The target is a cold-shock protein from Candidatus Lokiarchaeota.

Target sequence: MATGTVKWFNSRKGFGFITPSEGDKDVFVHYSAILTDGNEFATLYEGDEVTFESVQGEKGMEAHDVKVTKKAPRQERRGRNYNNNYY

Starting binder sequence: SKKEKKEFLKAFKKFEKLFNKYEKKNNGDFSEKDFDELSDLFIDMFWRFQDYFEEFQDELGKKLDNADDDTKMLRVMRKILKKAIKKALAQ

Here is the predicted structure of the unmutated complex.
Amino acid sequence: MATGTVKWFNSRKGFGFITPSEGDKDVFVHYSAILTDGNEFATLYEGDEVTFESVQGEKGMEAHDVKVTKKAPRQERRGRNYNNNYY
Amino acid sequence: SKKEKKEFLKAFKKFEKLFNKYEKKNNGDFSEKDFDELSDLFIDMFWRFQDYFEEFQDELGKKLDNADDDTKMLRVMRKILKKAIKKALAQ
Repeated sequence: MATGTVKWFNSRKGFGFITPSEGDKDVFVHYSAILTDGNEFATLYEGDEVTFESVQGEKGMEAHDVKVTKKAPRQERRGRNYNNNYY
Repeated sequence: SKKEKKEFLKAFKKFEKLFNKYEKKNNGDFSEKDFDELSDLFIDMFWRFQDYFEEFQDELGKKLDNADDDTKMLRVMRKILKKAIKKALAQ
């Protein structure tokens, strides 16, 4: 069980990276690895705090069983503050 | 490895062939189906050949955030892919 913060996630194609709380390399995440209760669209947002399992893939670590533990602020005003990760 | 580099080069050539074909077909734009095919190929390469993309991860994320349509996303992906293949061939 590892923890980290979503570095970026492209919702159009459902992939991105998590910066782990411990360690030195970002971990690849695909939308299929995101745990949901079945009522939510499987996505992540920059700044979300997550738990996950690091699994050694073919060429590197990848995240599995990703669960959001603390949501970063969601906000429609990203255009006004898009250079800033506050929401 | 030599095997990994050869596999990456093969996947890159497939992507480039399809990219050029689809770009010509739609006069610089990409249909939704063509976008899905090309973007899936890119993500597969990015996933399987992560070491070659490592130094470009931050650039990819930033540029994808700035891409506001599918065609721009594909051009960003192609640009990053070309950088990664150049790195792989230099090793």

All structures and effects on binding described here are computed predictions, not measurements.

## Trial 1

If Phe46Ala, Gln50Ala and Glu54Gln are engineered into the binder's second helix, the target is predicted to find it a much tighter partner. Glu54 only grazes target Lys25, whereas Gln54 packs against target Lys25 and Asp26 and hydrogen-bonds to the aspartate's backbone and side chain, plausibly because the amide escapes charge repulsion. Ala46 gives up packing on target Phe15 and Phe17, position 50 remains marginal, and binder Trp47 gains a hydrogen bond to the target Gly60 backbone. The replacements share the credit and are carried forward in the parent sequence, the best design so far.

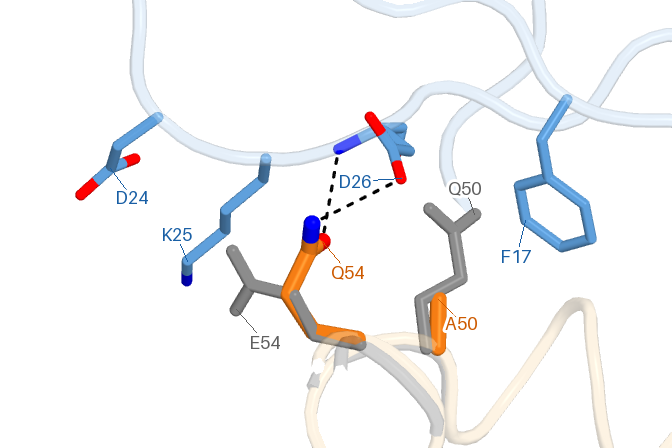
Glu54Gln and Gln50Ala near target Phe17, Lys25 and Asp26, with the old binder overlaid on the new pose (old side chains gray, new orange, target residues blue). Here and below, any dashes link polar atoms that lie close in one sampled model; the text goes by what most predictions agree on, which may be fewer bonds.

## Trial 2

Variant Phe35Lys/Asp70Trp, assessed against the target, shows a large predicted loss in affinity. In helix 2, Lys35 loses the phenylalanine's packing on target Lys13. In helix 3, Trp70 packs against target Arg12 and Lys13 but forfeits a salt bridge to Arg12. Adding positive charge and removing negative charge probably both suit this basic loop poorly.

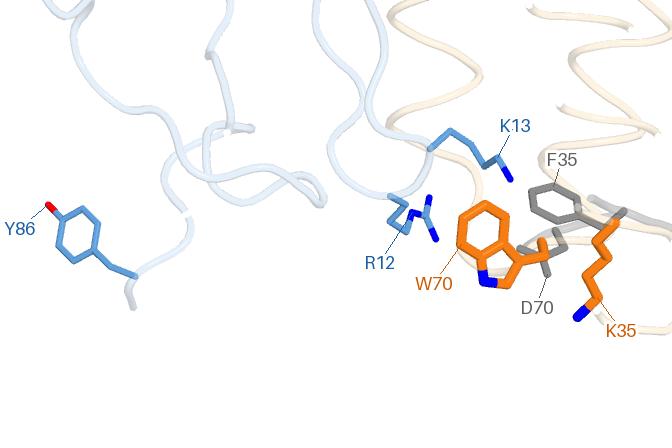
Asp70Trp and Phe35Lys with target Arg12 and Lys13.

## Trial 3

Against the parent sequence, the Gln57Pro variant loses heavily on predicted affinity. Gln57, in helix 2, packs on target Lys7 and Phe17 and hydrogen-bonds to target Trp8, including through the backbone. Pro57 keeps no stable contact, and the binder shifts on the target. Proline lacks an amide hydrogen and may distort the helix.

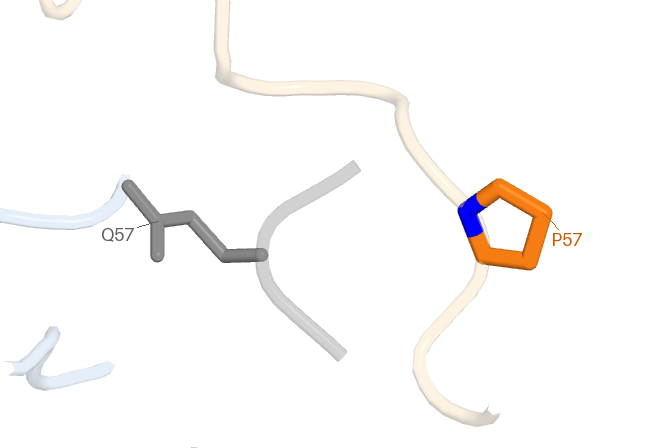
Gln57Pro, with the old binder overlaid on the new pose.

## Trial 4

If Phe42Asn is introduced into helix 2, the target is expected to find the binder a much looser partner. Packing on target Phe15 gives way to a hydrogen bond with target Lys13, and binder Asp36 loses its salt bridge to that lysine. A small polar group seems a poor substitute for aromatic contact.

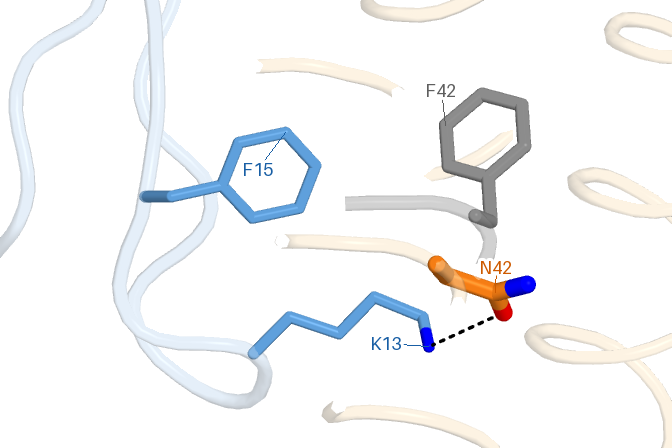
Phe42Asn with target Lys13 and Phe15.

## Trial 5

Variant Phe35Gln/Trp47Gln/Asp65Leu, all in helix 2, shows essentially no change in predicted affinity. Gln47 still packs on target Phe28 and Lys59, trading hydrogen bonds to the target Gly60 and Met61 backbone for one to Glu62. Gln35 loses contact with target Lys13, and position 65 stays peripheral. The Lys13 salt bridges from binder Asp36 and Asp40 give way to one from Asp70. Gains and losses may cancel, and the parent sequence is retained.

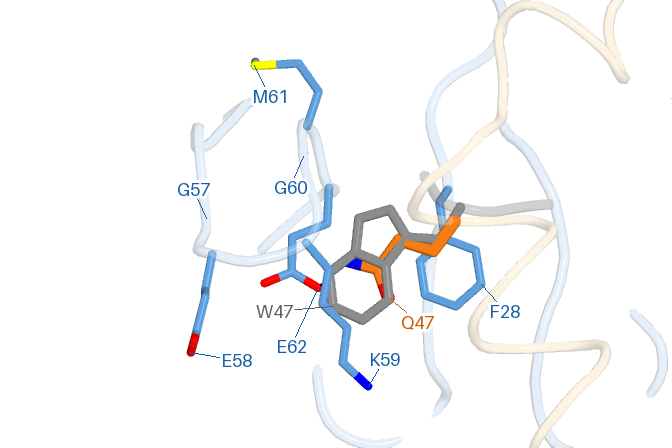
Trp47Gln with target Phe28 and Lys59 through Glu62.

## Trial 6

Against the parent sequence, the Phe30Tyr/Gln54Tyr/Asp69Gln variant loses substantially on computed affinity. Binder loop positions 30 and 69 have no lasting target contact before or after. Tyr54 merely brushes target Asp24, Lys25 and Asp26, the glutamine's hydrogen bonds disappear, and the binding pose moves. The ring may fit this polar loop badly, although its effect is not isolated.

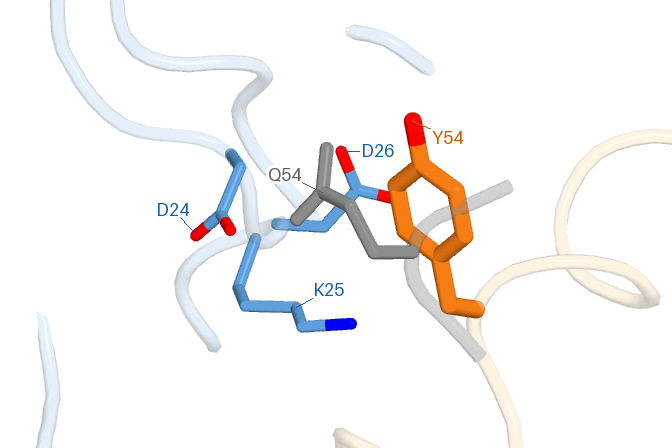
Gln54Tyr with target Asp24, Lys25 and Asp26.

## Trial 7

If Leu60Phe and Asp65Gly are built into helix 2, the target is predicted to find the binder a looser partner. Phe60 keeps the packing on target Trp8 and adds Phe15, while position 65 remains marginal. However, binder Asp40 loses its salt bridge to target Lys13, and Gln54 its hydrogen bond to the target Asp26 side chain. The larger ring may disturb the fit, or glycine may destabilize the helix.

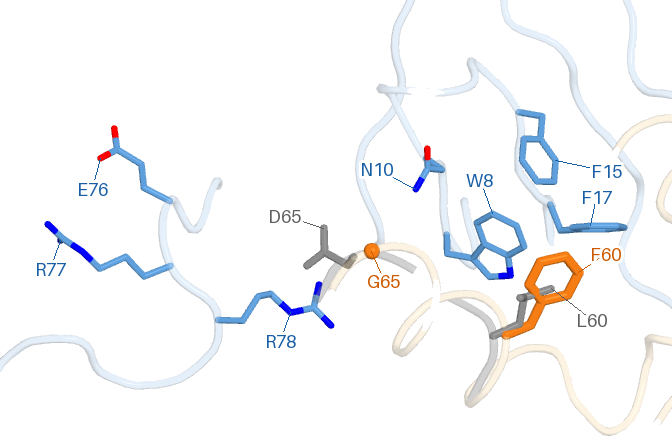
Leu60Phe and Asp65Gly with target Trp8, Asn10, Phe15 and Arg78.

## Trial 8

Variant Asp69Glu, modelled against the target, shows a loss in affinity. Neither acid makes a steady target contact from this binder loop, so the contacts do not explain the result.

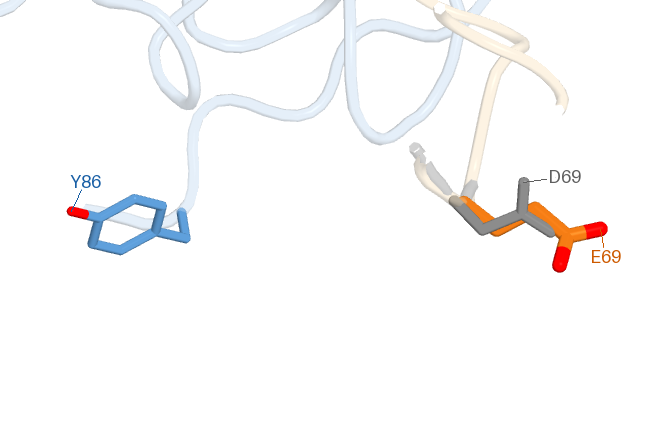
Asp69Glu with target Tyr86.

## Trial 9

Against the parent sequence, the Gln54Leu/Asp58Gly variant loses by a wide margin on predicted affinity. Leu54 still packs on target Asp26, but loses Lys25 and both hydrogen bonds to Asp26. Gly58 gives up a salt bridge to target Lys7 and may loosen helix 2. Either replacement could be responsible.

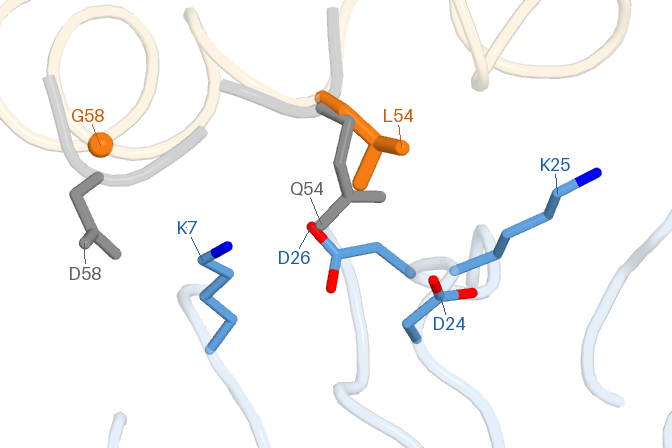
Gln54Leu and Asp58Gly with target Lys7, Lys25 and Asp26.

## Trial 10

If Asp29Arg and Gln57Leu are engineered into the binder, the target is expected to find it a tighter partner. Leu57 preserves the packing on target Lys7 and Phe17 and the backbone hydrogen bond to Trp8, and exchanges the other Trp8 bond for packing on Asp26. Binder Leu64 gains contact with target Phe15, while Gln54 loses its bond to the Asp26 side chain.

Leucine plausibly suits this partly aromatic surface, although loop position 29, which contacts the target in neither form, could contribute indirectly. Both replacements enter the parent sequence.

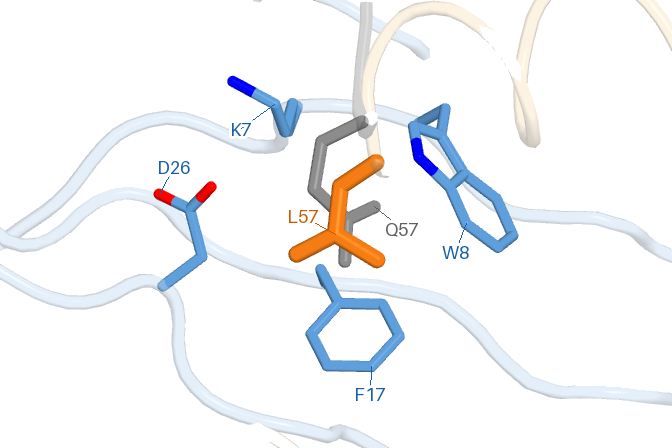
Gln57Leu with target Lys7, Trp8, Phe17 and Asp26.

## Trial 11

Variant Ala46Asn/Leu60Val/Leu64Asp, all in helix 2, shows a large loss in predicted affinity. In the parent sequence, Ala46 grazes target Phe17, both leucines pack on target Trp8, and Leu64 also meets Phe15. The variant cannot be placed reliably on the target, so its contacts are unknown. Shortening one leucine and putting a charge in place of the other probably undermines the hydrophobic contact.

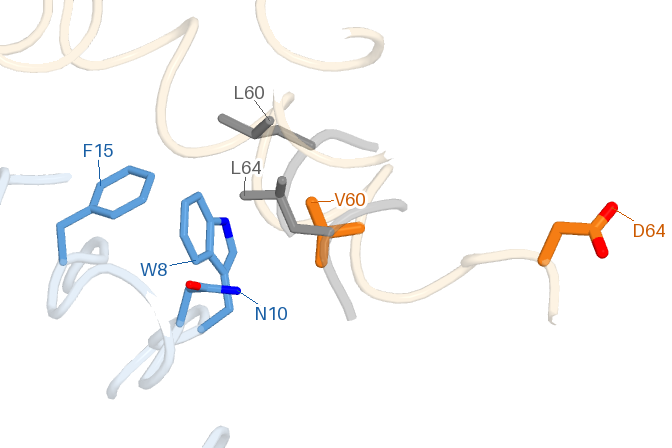
Leu64Asp and Leu60Val near target Trp8, Asn10 and Phe15, with the variant overlaid on the earlier pose.

## Trial 12

Against the parent sequence, the Trp47His variant wins on predicted affinity. The smaller ring keeps the packing on target Phe28, Lys59, Gly60 and Glu62 and the hydrogen bond to the Met61 backbone, while swapping the Gly60 backbone bond for one to Glu62. Glutamine also reached Glu62 but packed less widely, so histidine may succeed by combining that bond with a ring. The replacement is carried forward.

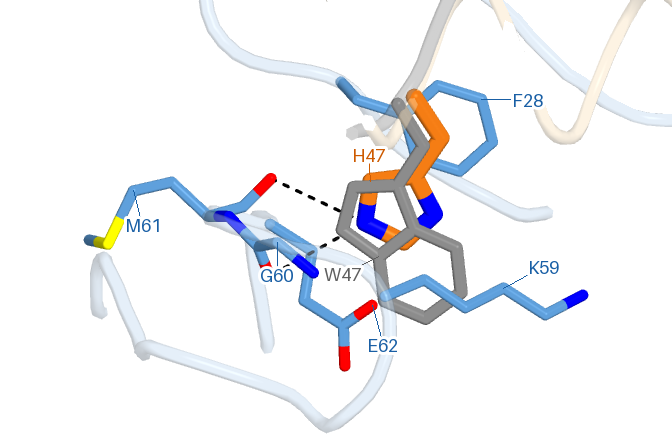
Trp47His with target Phe28 and Lys59 through Glu62.

## Trial 13

If Asp58Lys is placed in helix 2, the target is predicted to find the binder an essentially unchanged partner. In the current parent sequence, Asp58 only skims target Lys7, as does Lys58, which may explain why charge reversal is tolerated. Asp58 stays.

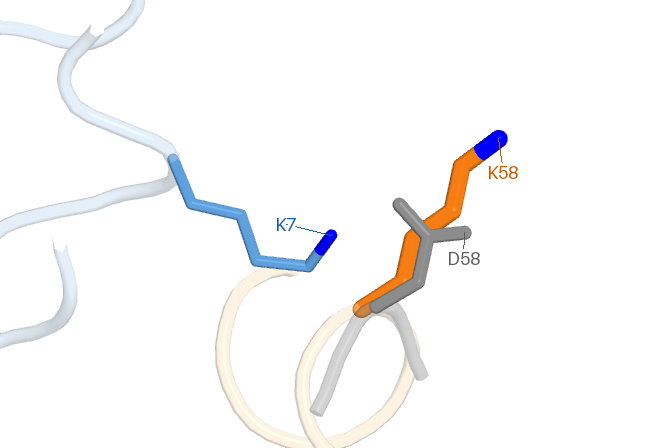
Asp58Lys with target Lys7.

## Trial 14

Variant Asp68Glu, modelled against the target, shows no appreciable change in affinity. This binder loop position keeps its charge and has no persistent target contact in either form. The replacement is not kept.

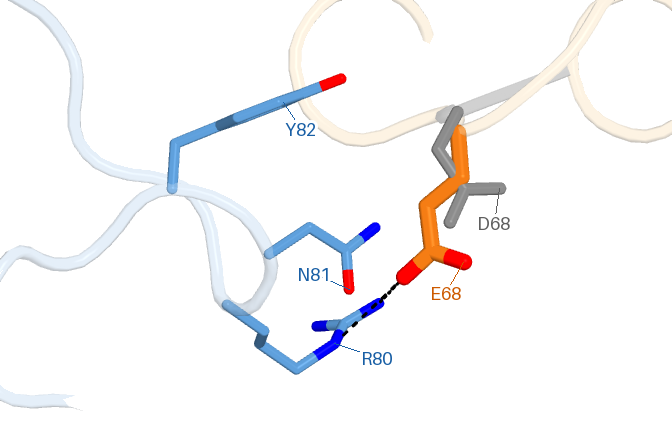
Asp68Glu with target Arg80, Asn81 and Tyr82.

## Trial 15

Against the parent sequence, the Asp36Ile variant ties on predicted affinity. A salt bridge from helix 2 to target Lys13 becomes a glancing contact. The bridge appears dispensable, perhaps because binder Ser39 and Asp40 engage the same lysine. The parent sequence stands.

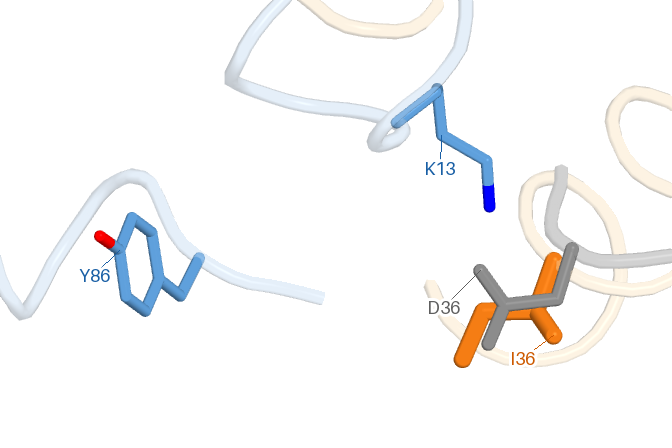
Asp36Ile with target Lys13 and Tyr86.

## Trial 16

If Ile43Gln, Leu57Phe and Asp65Ser are introduced into helix 2, the target is expected to find the binder a far looser partner. Gln43 remains against target Phe15 and Phe28 but loses Lys13, and position 65 makes no stable contact either way. Phe57 keeps the leucine's contacts except for packing on target Lys7, which instead forms a salt bridge with binder Asp58. A polar group against aromatic rings and extra bulk at position 57 are both plausible causes.

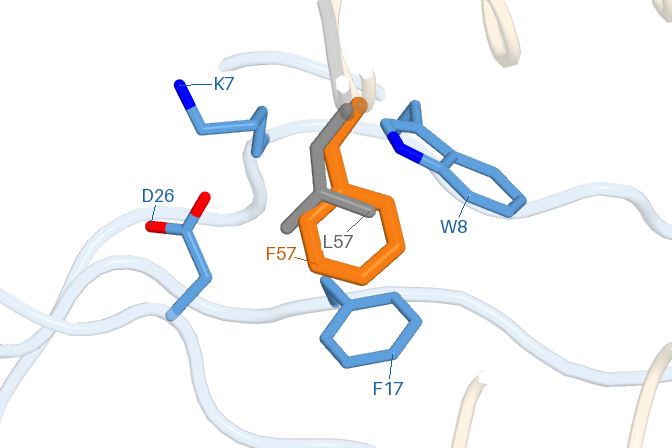
Leu57Phe with target Lys7, Trp8, Phe17 and Asp26.

## Trial 17

Variant Phe35Trp/Gln54Asn/Gly61Ile, again in helix 2, shows a large computed loss in affinity. Trp35 packs on target Arg12 and Lys13, as phenylalanine does. The shorter Asn54 keeps its hydrogen bond to the target Asp26 backbone but no longer packs on that residue. Ile61 presses against target Lys7 and Trp8, where glycine only grazes Trp8. Binder Ser39, His47 and Asp51 all lose some packing, suggesting that the helix sits less well.

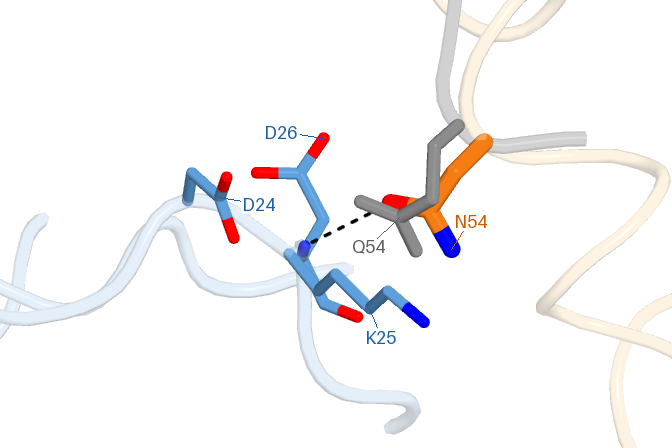
Gln54Asn with target Asp24, Lys25 and Asp26.

## Trial 18

Against the parent sequence, the Asp44His variant roughly ties on predicted affinity. Packing and a salt bridge between this helix 2 position and target Lys59 disappear. A new backbone hydrogen bond from binder Arg48 to Lys59 may compensate. Asp44 is retained.

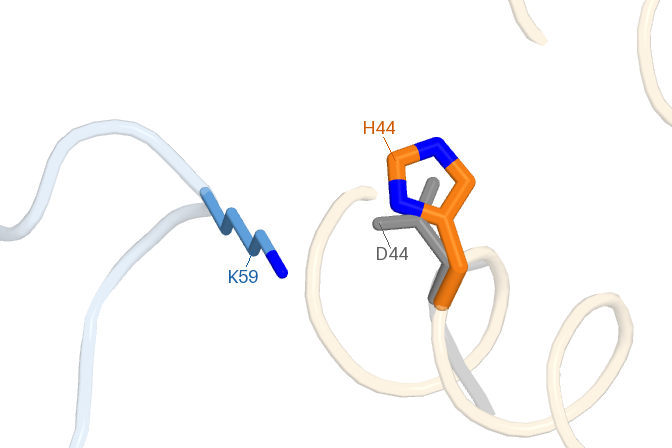
Asp44His with target Lys59.

## Final design and target preferences

The best design carries Asp29Arg, Phe46Ala, Trp47His, Gln50Ala, Glu54Gln and Gln57Leu. Its interface is modelled with confidence, and its predicted binding is far stronger than that of the starting binder.

Final binder sequence: SKKEKKEFLKAFKKFEKLFNKYEKKNNGRFSEKDFDELSDLFIDMAHRFADYFQEFLDELGKKLDNADDDTKMLRVMRKILKKAIKKALAQ

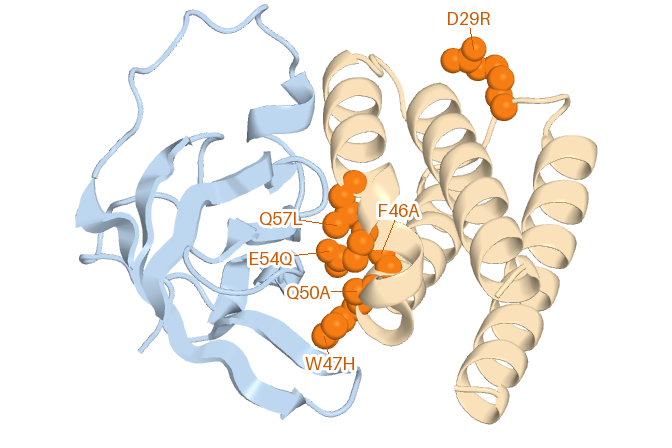
The final complex, with the target pale blue, the binder pale orange and side chains that differ from the start as orange spheres.

The predictions favor a binder whose second helix lays nonpolar side chains across the target's aromatic residues Trp8, Phe15, Phe17 and Phe28. Binder Ile43, Leu57, Leu60 and Leu64 supply this packing, with Phe42 worth preserving and alanine sufficient at positions 46 and 50. At the edges, the models prefer histidine at 47, for packing and hydrogen bonding near target Glu62, and glutamine at 54, which reaches the target Asp26 backbone. Binder Phe35, Asp40 and Asp70 complement the target's basic Arg12 and Lys13, while positions 36, 44, 58 and 68 each tolerate the single replacement tried.

The clearest choices to avoid are proline at 57, asparagine at 42 and, for unexplained reasons, glutamate at 69. Combined replacements also argue, less directly, against polar groups on the aromatic surface, bulkier residues at 57, 60 and 61, and a more positive binder surface beside target Arg12 and Lys13.